Student: The target is a VOC domain-containing protein from Alicyclobacillaceae.

Target sequence: MNFRVSDYMEDSFAFMRCFPNPYHHSFALGKSTRDNLNHINFMVTDINDIGIARNRMIDHNIPIVFGPGRHAPSDSIFLYFLDPDGLTNEYSFGMEEFPEQDARKPRMLEKSLDILDTWGGRTDPRFGTTGKIETVS

Starting minibinder: GVIVLRYKGPFDRERLEEIVREISRALREASESEAIVIEIDLTGNKDPEDVARFARRLARVLRRSRPPVVTVQVTLPN

Predicted starting complex, target first:
């Protein structure tokens, strides 16, 4: 099975997909291994689940560190939160799907806050700080 | 190299626990030059407690992984 590029972000990342998974990306290849968050993307099939999840997180004092918002590259609606160990995880809906054949060509996207969230949101300082993810063996 | 692990449900609790163990083993055995992509489709699963338990156990396994590239997608039931 071969990965295909969905989009590039400057010369820093390639967002990649691998059929039969049609979603914009399940893998992003960067210049450094630390360019990728080691997180779980929980993909929901109903946009209402994003709203319900947001309210549940607030009710249970779960920190929301980015979102809700919309990623320009994948067009997904996202919500990032911290688990009990301080690791960032994601709920998302509506990631762009690609056909196996005749998919659109990759774009070269600019790296900016607007590309991360077309709704204009900002990250909490704790977003991505889990890049110091504890190595255990 | 890139290792892709794909699981498509529905899964009962026993199978979900096996999946966590398989993922844990794959993470331990991967070399530092390998990336692991994990894709889990639980849209057919009906018991939300099984899904929640699976998510917690998976998160624990990922916390222990070494910092090479690991990406995880879990599609949740409605």
């Amino acid at each position: 099975m071969n990965f295909r590029v969905s989009d590039y972000m400057e010369d820093s990342f390639a967002f990649m997909r691998c059929f039969p998974n049609p979603y914009h990306h399940s893998f992003a290849l960067g210049k450094s291994t630390r360019d990728n968050l080691n997180h779980i993307n929980f993909m929901v099939t109903d946009i209402n689940d994003i709203g319900i999840a947001r309210n549940r997180m607030i009710d249970h004092n779960i920190p929301i560190v980015f979102g809700p918002g919309r990623h320009a590259p994948s067009d997904s609606i996202f919500l990032y939160f911290l688990d009990p160990d301080g690791l960032t995880n994601e709920y998302s809906f509506g990631m762009e799907e690609f056909p196996e054949q005749d998919a659109r060509k990759p774009r070269m996207l600019e790296k900016s806050l607007d590309i991360l969230d077309t709704w204009g949101g900002r990250t909490d300082p704790r977003f991505g700080t889990t890049g110091k993810i504890e190595t255990v063996s | 190299g890139v290792i892709v692990l794909r699981y498509k449900g529905p899964f009962d609790r026993e199978r979900l626990e096996e999946i966590v163990r398989e993922i844990s083993r794959a993470l331990r055995e991967a070399s530092e030059s390998e990336a692991i992509v994990i894709e889990i489709d639980l849209t057919g699963n009906k018991d939300p407690e099984d899904v929640a338990r699976f998510a917690r156990r998976l998160a624990r396994v990922l916390r222990r992984s070494r910092p090479p590239v690991v990406t995880v997608q879990v599609t949740l039931p409605n």

Tutor: The structures and binding effects here are all model predictions, so experiments might show something different.

Student: Does Arg63Gly in the binder improve recognition of the target?

Tutor: No, predicted recognition worsens. This loop arginine forms a salt bridge with target Asp85 and rests against Leu87, whereas glycine only grazes Leu87. Binder Arg60 picks up a bridge to Asp85, but apparently cannot make up the loss.

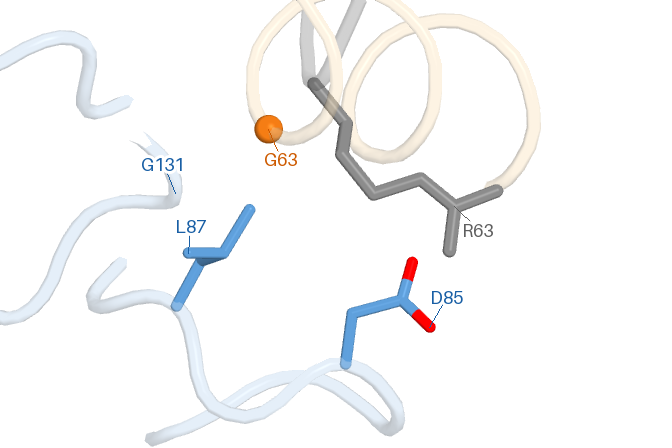
Arg63Gly near target Asp85 and Leu87, with the old side chain gray, the new one orange and target residues blue. These views use one predicted model apiece and draw its polar contacts as dashes; some don't hold up in repeat predictions, and the text doesn't count them.

Student: Is Ala59Val a good or bad idea for binding?

Tutor: Neither, really. Predicted binding holds steady. In the second helix, alanine just brushes target Ile40 and Asp83. Valine fits against Ile40, but that added hydrophobic contact seems to bring little.

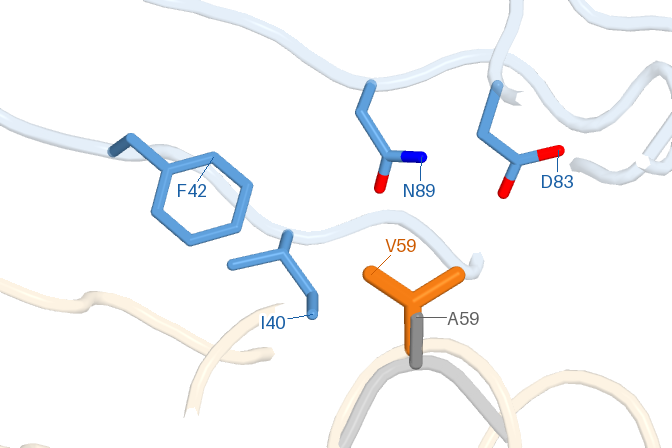
Ala59Val with target Ile40, Phe42, Asp83 and Asn89.

Student: Would Ala35Trp with Ala59Gly make the binder better?

Tutor: Probably not; the prediction looks unchanged. Tryptophan on the second strand extends alanine's contact with target Phe27 to Ala28 and Leu29, while Gly59 hardly reaches Ile40. Binder Val37 and Glu39 lose contacts with target Ser26, so gains and losses may cancel.

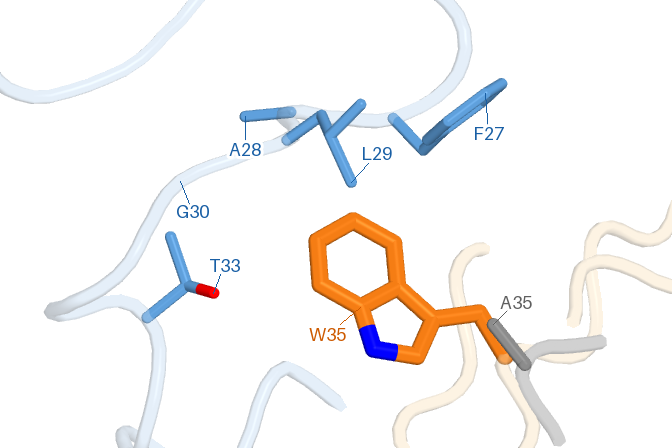
Ala35Trp with target Phe27, Ala28 and Leu29.

Student: Determine whether binding rises after Thr75Ser.

Tutor: No, it is predicted to fall. Threonine on the third strand lightly touches target Met43 and Thr45, and serine only Met43. Such faint contacts explain little. Threonine's branched side chain generally favors strands, so serine may support this one less well.

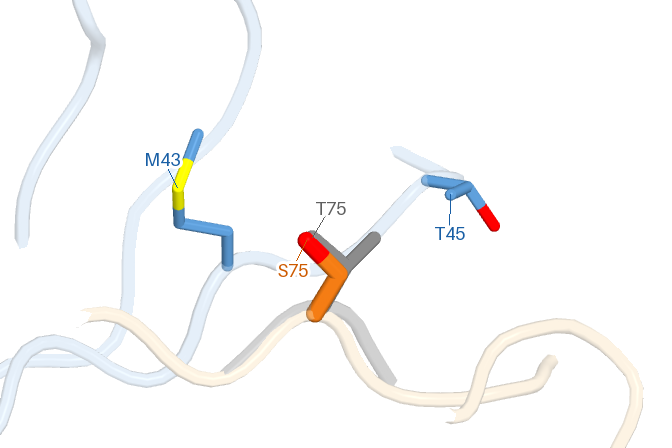
Thr75Ser with target Met43 and Thr45.

Student: Does Pro67Ala improve recognition?

Tutor: No; predicted recognition is unaffected. The loop proline has no consistent contact with the target, and alanine only skims target Asn38. Binder Val70 and Asn78 gain hydrogen bonds, without evident benefit.

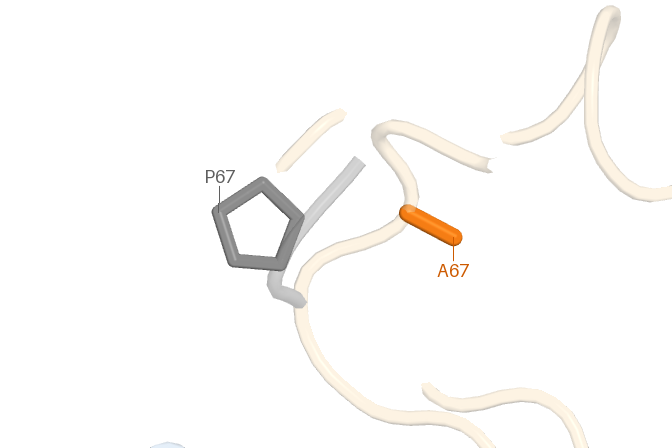
Pro67Ala, with the old binder laid onto the new pose and no target residue near enough to draw.

Student: What about Val37Ile, good idea or bad?

Tutor: Neither; expected binding stays about level. On the second strand, valine lies against target Ser26 and Phe27, and isoleucine against Phe3 and Phe27. Binder Val2 and Val4 each lose a contact with those phenylalanines, suggesting that the packing is merely redistributed.

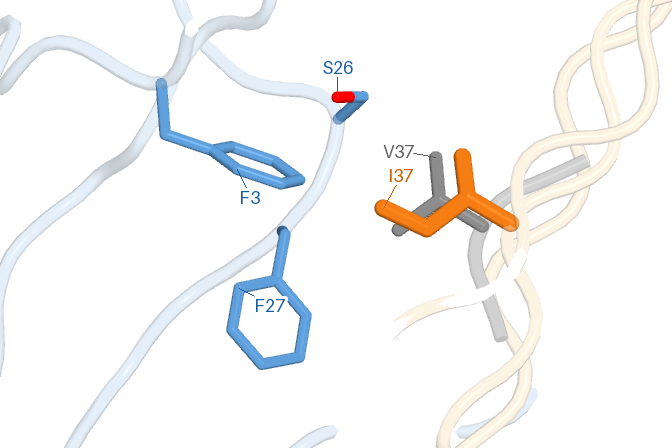
Val37Ile with target Phe3, Ser26 and Phe27.

Student: Would Leu58Tyr with Gln73Met make the binder better?

Tutor: Probably not; the prediction looks far worse. Gln73, on the third strand, hydrogen-bonds to target Asn21 and the His25 backbone and nestles against Ser26 and Met43. Methionine loses those bonds and most of the contact. In the second helix, tyrosine largely gives up leucine's hold on target Ile40. Either loss could be responsible.

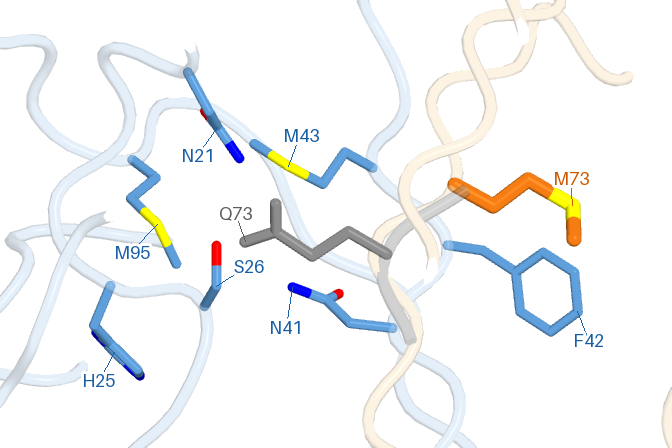
Gln73Met with target Asn21, His25, Ser26 and Met43.

Student: Determine whether binding rises after Glu39Gln with Leu58Phe.

Tutor: No, computed binding falls. Glu39, on the second strand, hydrogen-bonds to target Asn21 and Ser26, and glutamine keeps only the Ser26 bond. Phe58 still meets target Ile40, as leucine does. The missing bond is a plausible cause, but the bulkier ring could also contribute.

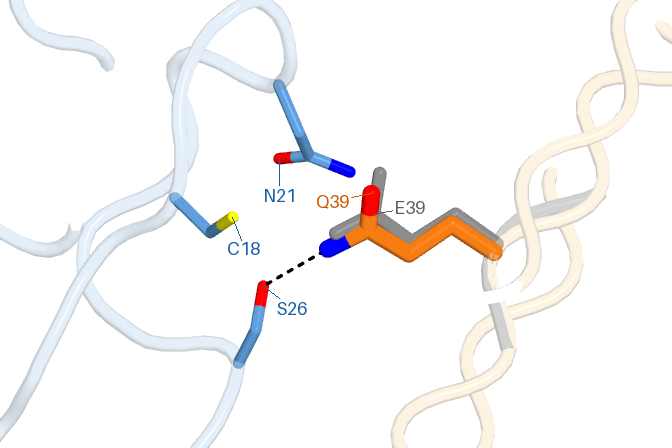
Glu39Gln with target Cys18, Asn21 and Ser26.

Student: Does Ala55Lys improve recognition?

Tutor: Yes, predicted recognition improves. Alanine in the second helix sits against target Phe42. Lysine keeps that contact and adds a hydrogen bond to Tyr91. Its hydrocarbon stem and polar tip plausibly suit this pairing of a ring and a hydroxyl. This becomes the working design.

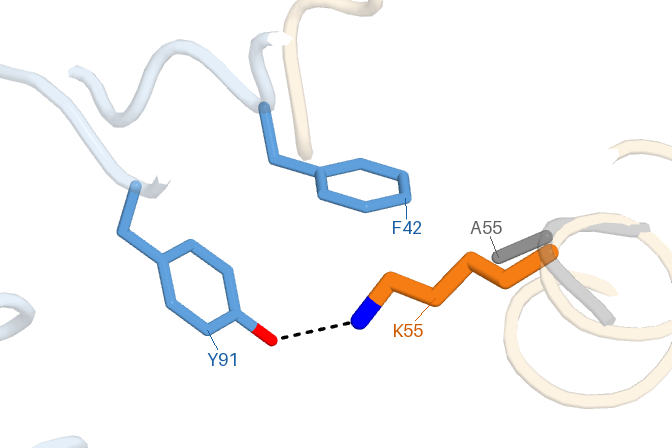
Ala55Lys with target Phe42 and Tyr91.

Student: Is Thr71Gly a good or bad idea?

Tutor: Good idea; predicted affinity rises. Threonine on the third strand hydrogen-bonds to the backbone of target Ser26, while glycine scarcely meets Ser26 and Phe27. However, binder Val70 now reaches target Phe27 and binder Val4 reaches Cys18, though Ala35 loses Phe27. Removing the side chain may let its neighbors settle better. Gly71 joins Lys55 in the working design.

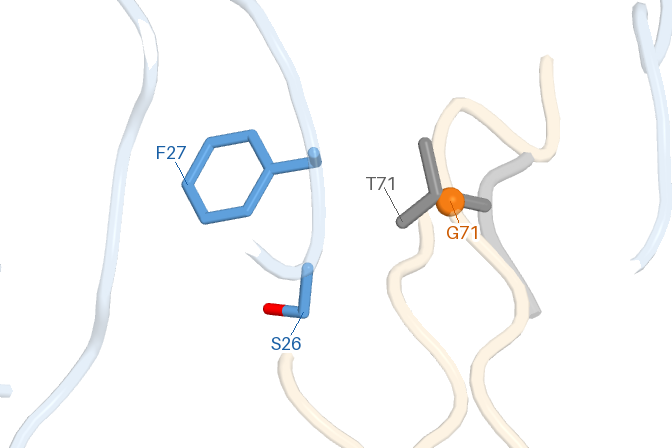
Thr71Gly with target Ser26 and Phe27.

Student: Would the reversal Lys55Ala make the binder better?

Tutor: Probably not; it looks unchanged in the prediction. Both residues lie against target Phe42. With Gly71 present, lysine's earlier advantage is not apparent, so its benefit may depend on context. The working design keeps Lys55.

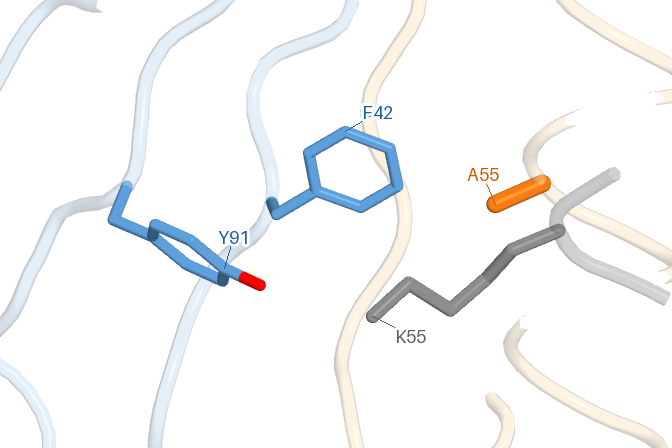
Lys55Ala with target Phe42 and Tyr91.

Student: Determine whether binding rises after Glu39Phe.

Tutor: No, it is predicted to fall sharply. The ring contacts target Cys18, Asn21 and Ser26, but cannot replace glutamate's hydrogen bonds to the last two. Binder Arg6 also trades its bond to the target's Cys18 backbone for one to Phe19. This polar spot seems to need hydrogen-bond partners more than bulk.

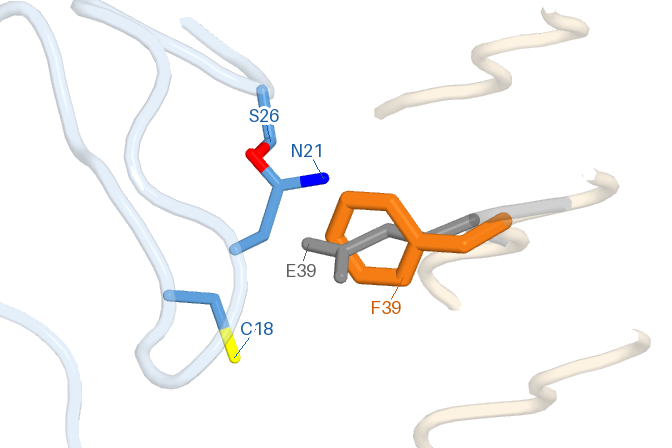
Glu39Phe with target Cys18, Asn21 and Ser26.

Student: Does Arg66Phe with Asn78Asp improve recognition?

Tutor: Yes, modelled recognition improves. In the loop before the third strand, arginine touches target Ser137, whereas phenylalanine settles among Asn38, His39, Leu87 and Thr130. Binder Arg64 gains a backbone bond to target Thr130, and binder Arg60 a salt bridge to Asp85. At the binder's end, Asp78 hydrogen-bonds to target Thr45, as asparagine does. The contacts point toward Phe66, but neither edit is isolated. Both enter the working design.

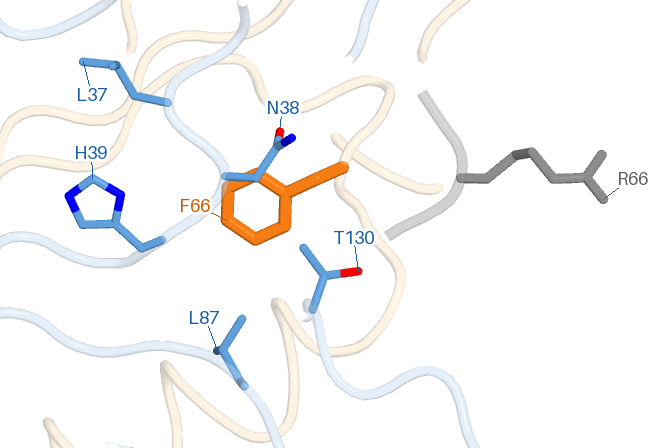
Arg66Phe with target Asn38, His39, Leu87 and Thr130, the old binder laid onto the new pose.

Student: And Gln73Met by itself, good idea or bad?

Tutor: Bad idea; predicted binding drops. Methionine lies against target Tyr23, Ser26 and Met43, but lacks glutamine's hydrogen bonds to Asn21 and the His25 backbone. The new links from binder Arg60 and Arg64 also disappear. Filling the space apparently cannot substitute for the amide.

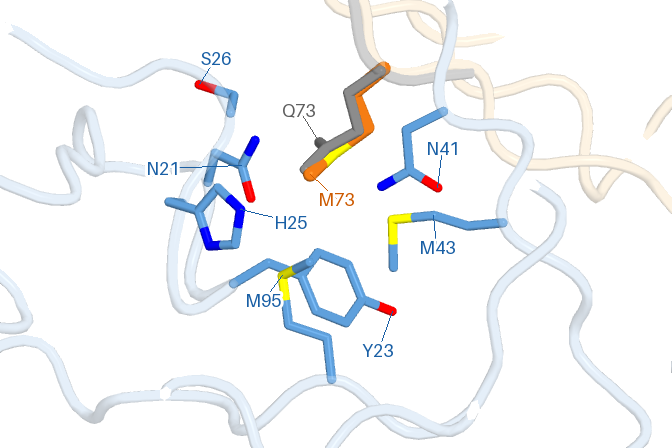
Gln73Met with target Asn21, Tyr23, His25, Ser26 and Met43.

Student: Would Phe66Arg with Val74Leu make the binder better?

Tutor: Probably not; this variant is predicted to be worse. Arginine makes no lasting contact in place of the ring's, and the Arg60 and Arg64 links go too. On the third strand, Leu74 keeps valine's backbone bonds to target Asn41 and Met43 and its contact with Phe42. That suggests the loss of Phe66 matters, though leucine is not cleared.

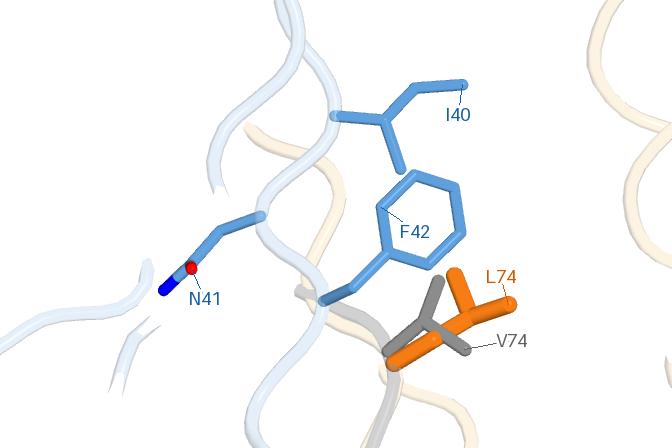
Val74Leu with target Ile40, Asn41 and Phe42.

Student: Determine whether binding rises after Val69Phe with Gln73Ala.

Tutor: No, expected binding falls steeply. Ala73 loses glutamine's hydrogen bonds and only brushes target Asn41 and Met43. In the loop, Phe69 presses on target Asn38, which valine merely grazes, while binder Phe66 loses target His39. The result fits a need for Gln73, but Phe69 may share the blame.

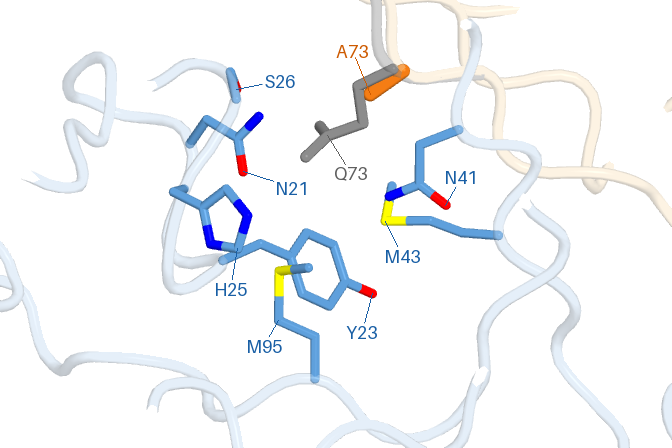
Gln73Ala with target Asn21, His25, Asn41 and Met43.

Student: Does Val37Tyr with Lys55Tyr improve recognition?

Tutor: No, predicted recognition worsens greatly. Tyr37 keeps contact with target Phe27 and adds a hydrogen bond to Ser26. Tyr55 trades lysine's bond to target Tyr91 for bonds to Asp83 and Asn89. Yet the binder moves on the target, and its Glu39 loses Ser26. One or both rings may be too large for the original fit.

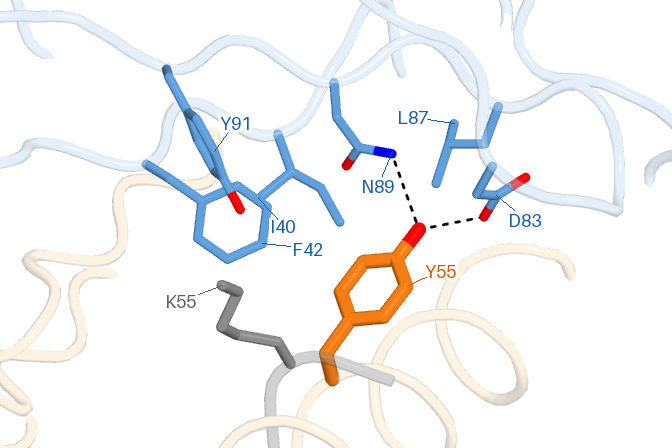
Lys55Tyr with target Phe42, Asp83, Asn89 and Tyr91.

Student: Is Val74Trp a good or bad idea?

Tutor: Bad idea; computed binding drops a long way. Tryptophan retains valine's backbone bonds and its contact with target Phe42. However, binder Lys55, Arg60 and Leu62 lose interactions with target Tyr91, Asp85 and Ile40, respectively. All three belong to the second helix, which the large ring may be nudging aside.

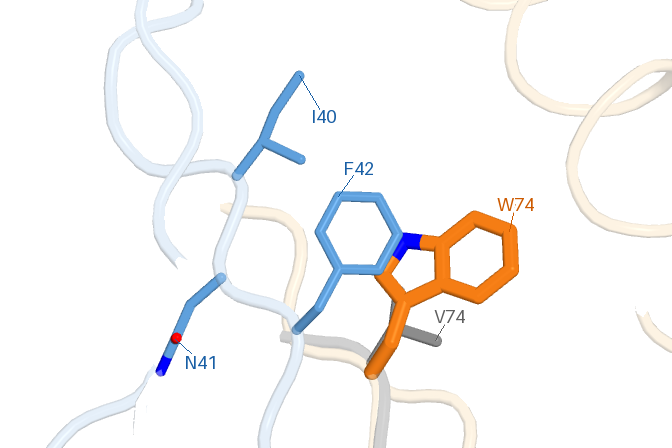
Val74Trp with target Ile40, Asn41 and Phe42.

Student: Would Val69Ser make the binder better?

Tutor: Probably not; the prediction looks much worse. Valine only skims target Asn38 and serine has no regular contact, which hardly explains so large a drop. Binder Lys55, Arg60 and Arg64 all lose polar links to the target, so valine may help hold the binder's own shape.

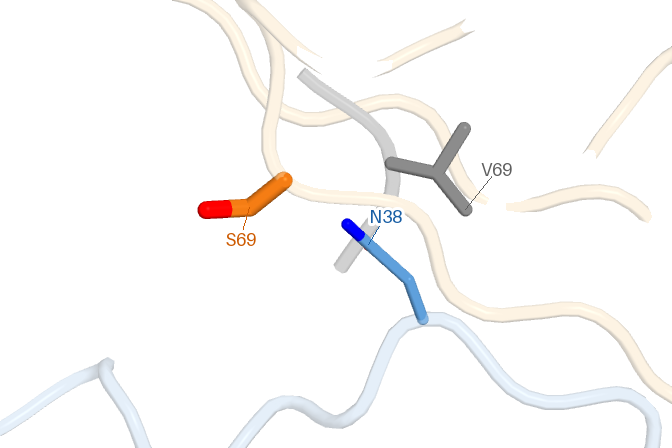
Val69Ser with target Asn38.

Student: Which design comes out best overall?

Tutor: The one carrying Ala55Lys, Arg66Phe, Thr71Gly and Asn78Asp. It is predicted to bind far better than the start, with a confidently modelled interface.

Final sequence: GVIVLRYKGPFDRERLEEIVREISRALREASESEAIVIEIDLTGNKDPEDVARFKRRLARVLRRSFPPVVGVQVTLPD

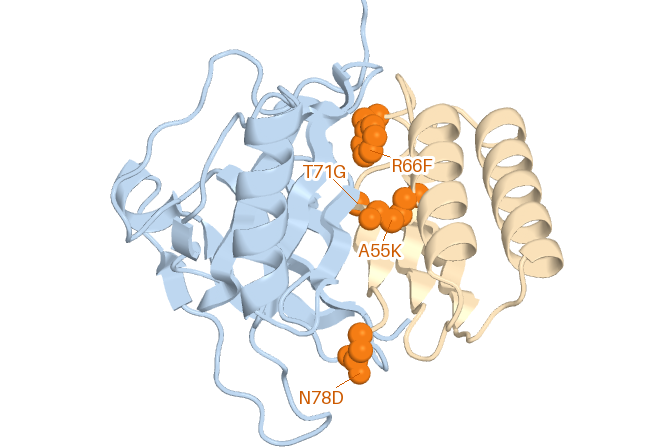
The final complex, with the target pale blue, the binder pale orange and the side chains that differ from the start as orange spheres.

Student: What does this target want from a binder?

Tutor: The predictions favor a strand that pairs with the target's own, with binder Val72, Val74 and Leu76 making backbone bonds to target Asn41 and Met43. Their moderately sized hydrophobic side chains, along with Leu62, cover target Ile40 and Phe42. Valines at binder positions 2, 4, 37 and 70 cover target Phe3 and Phe27.

Beside these, the predictions favor hydrogen-bonding side chains: binder Glu39 for target Asn21 and Ser26, and binder Gln73 for Asn21 and the His25 backbone. Target Asp85 suits positive charge, supplied by Arg63 and Arg60.

They also favor glycine at binder position 71, and Phe66 together with Asp78, the ring lying near target His39 and Leu87. Lysine at 55 helps in one setting, but alanine does about as well once Gly71 is present.

The things to avoid are hydrophobic replacements at 39 or 73, tryptophan at 74, paired tyrosines at 37 and 55, and glycine at 63. Serine is also disfavored in place of Val69 or Thr75, even though both residues make little contact with the target.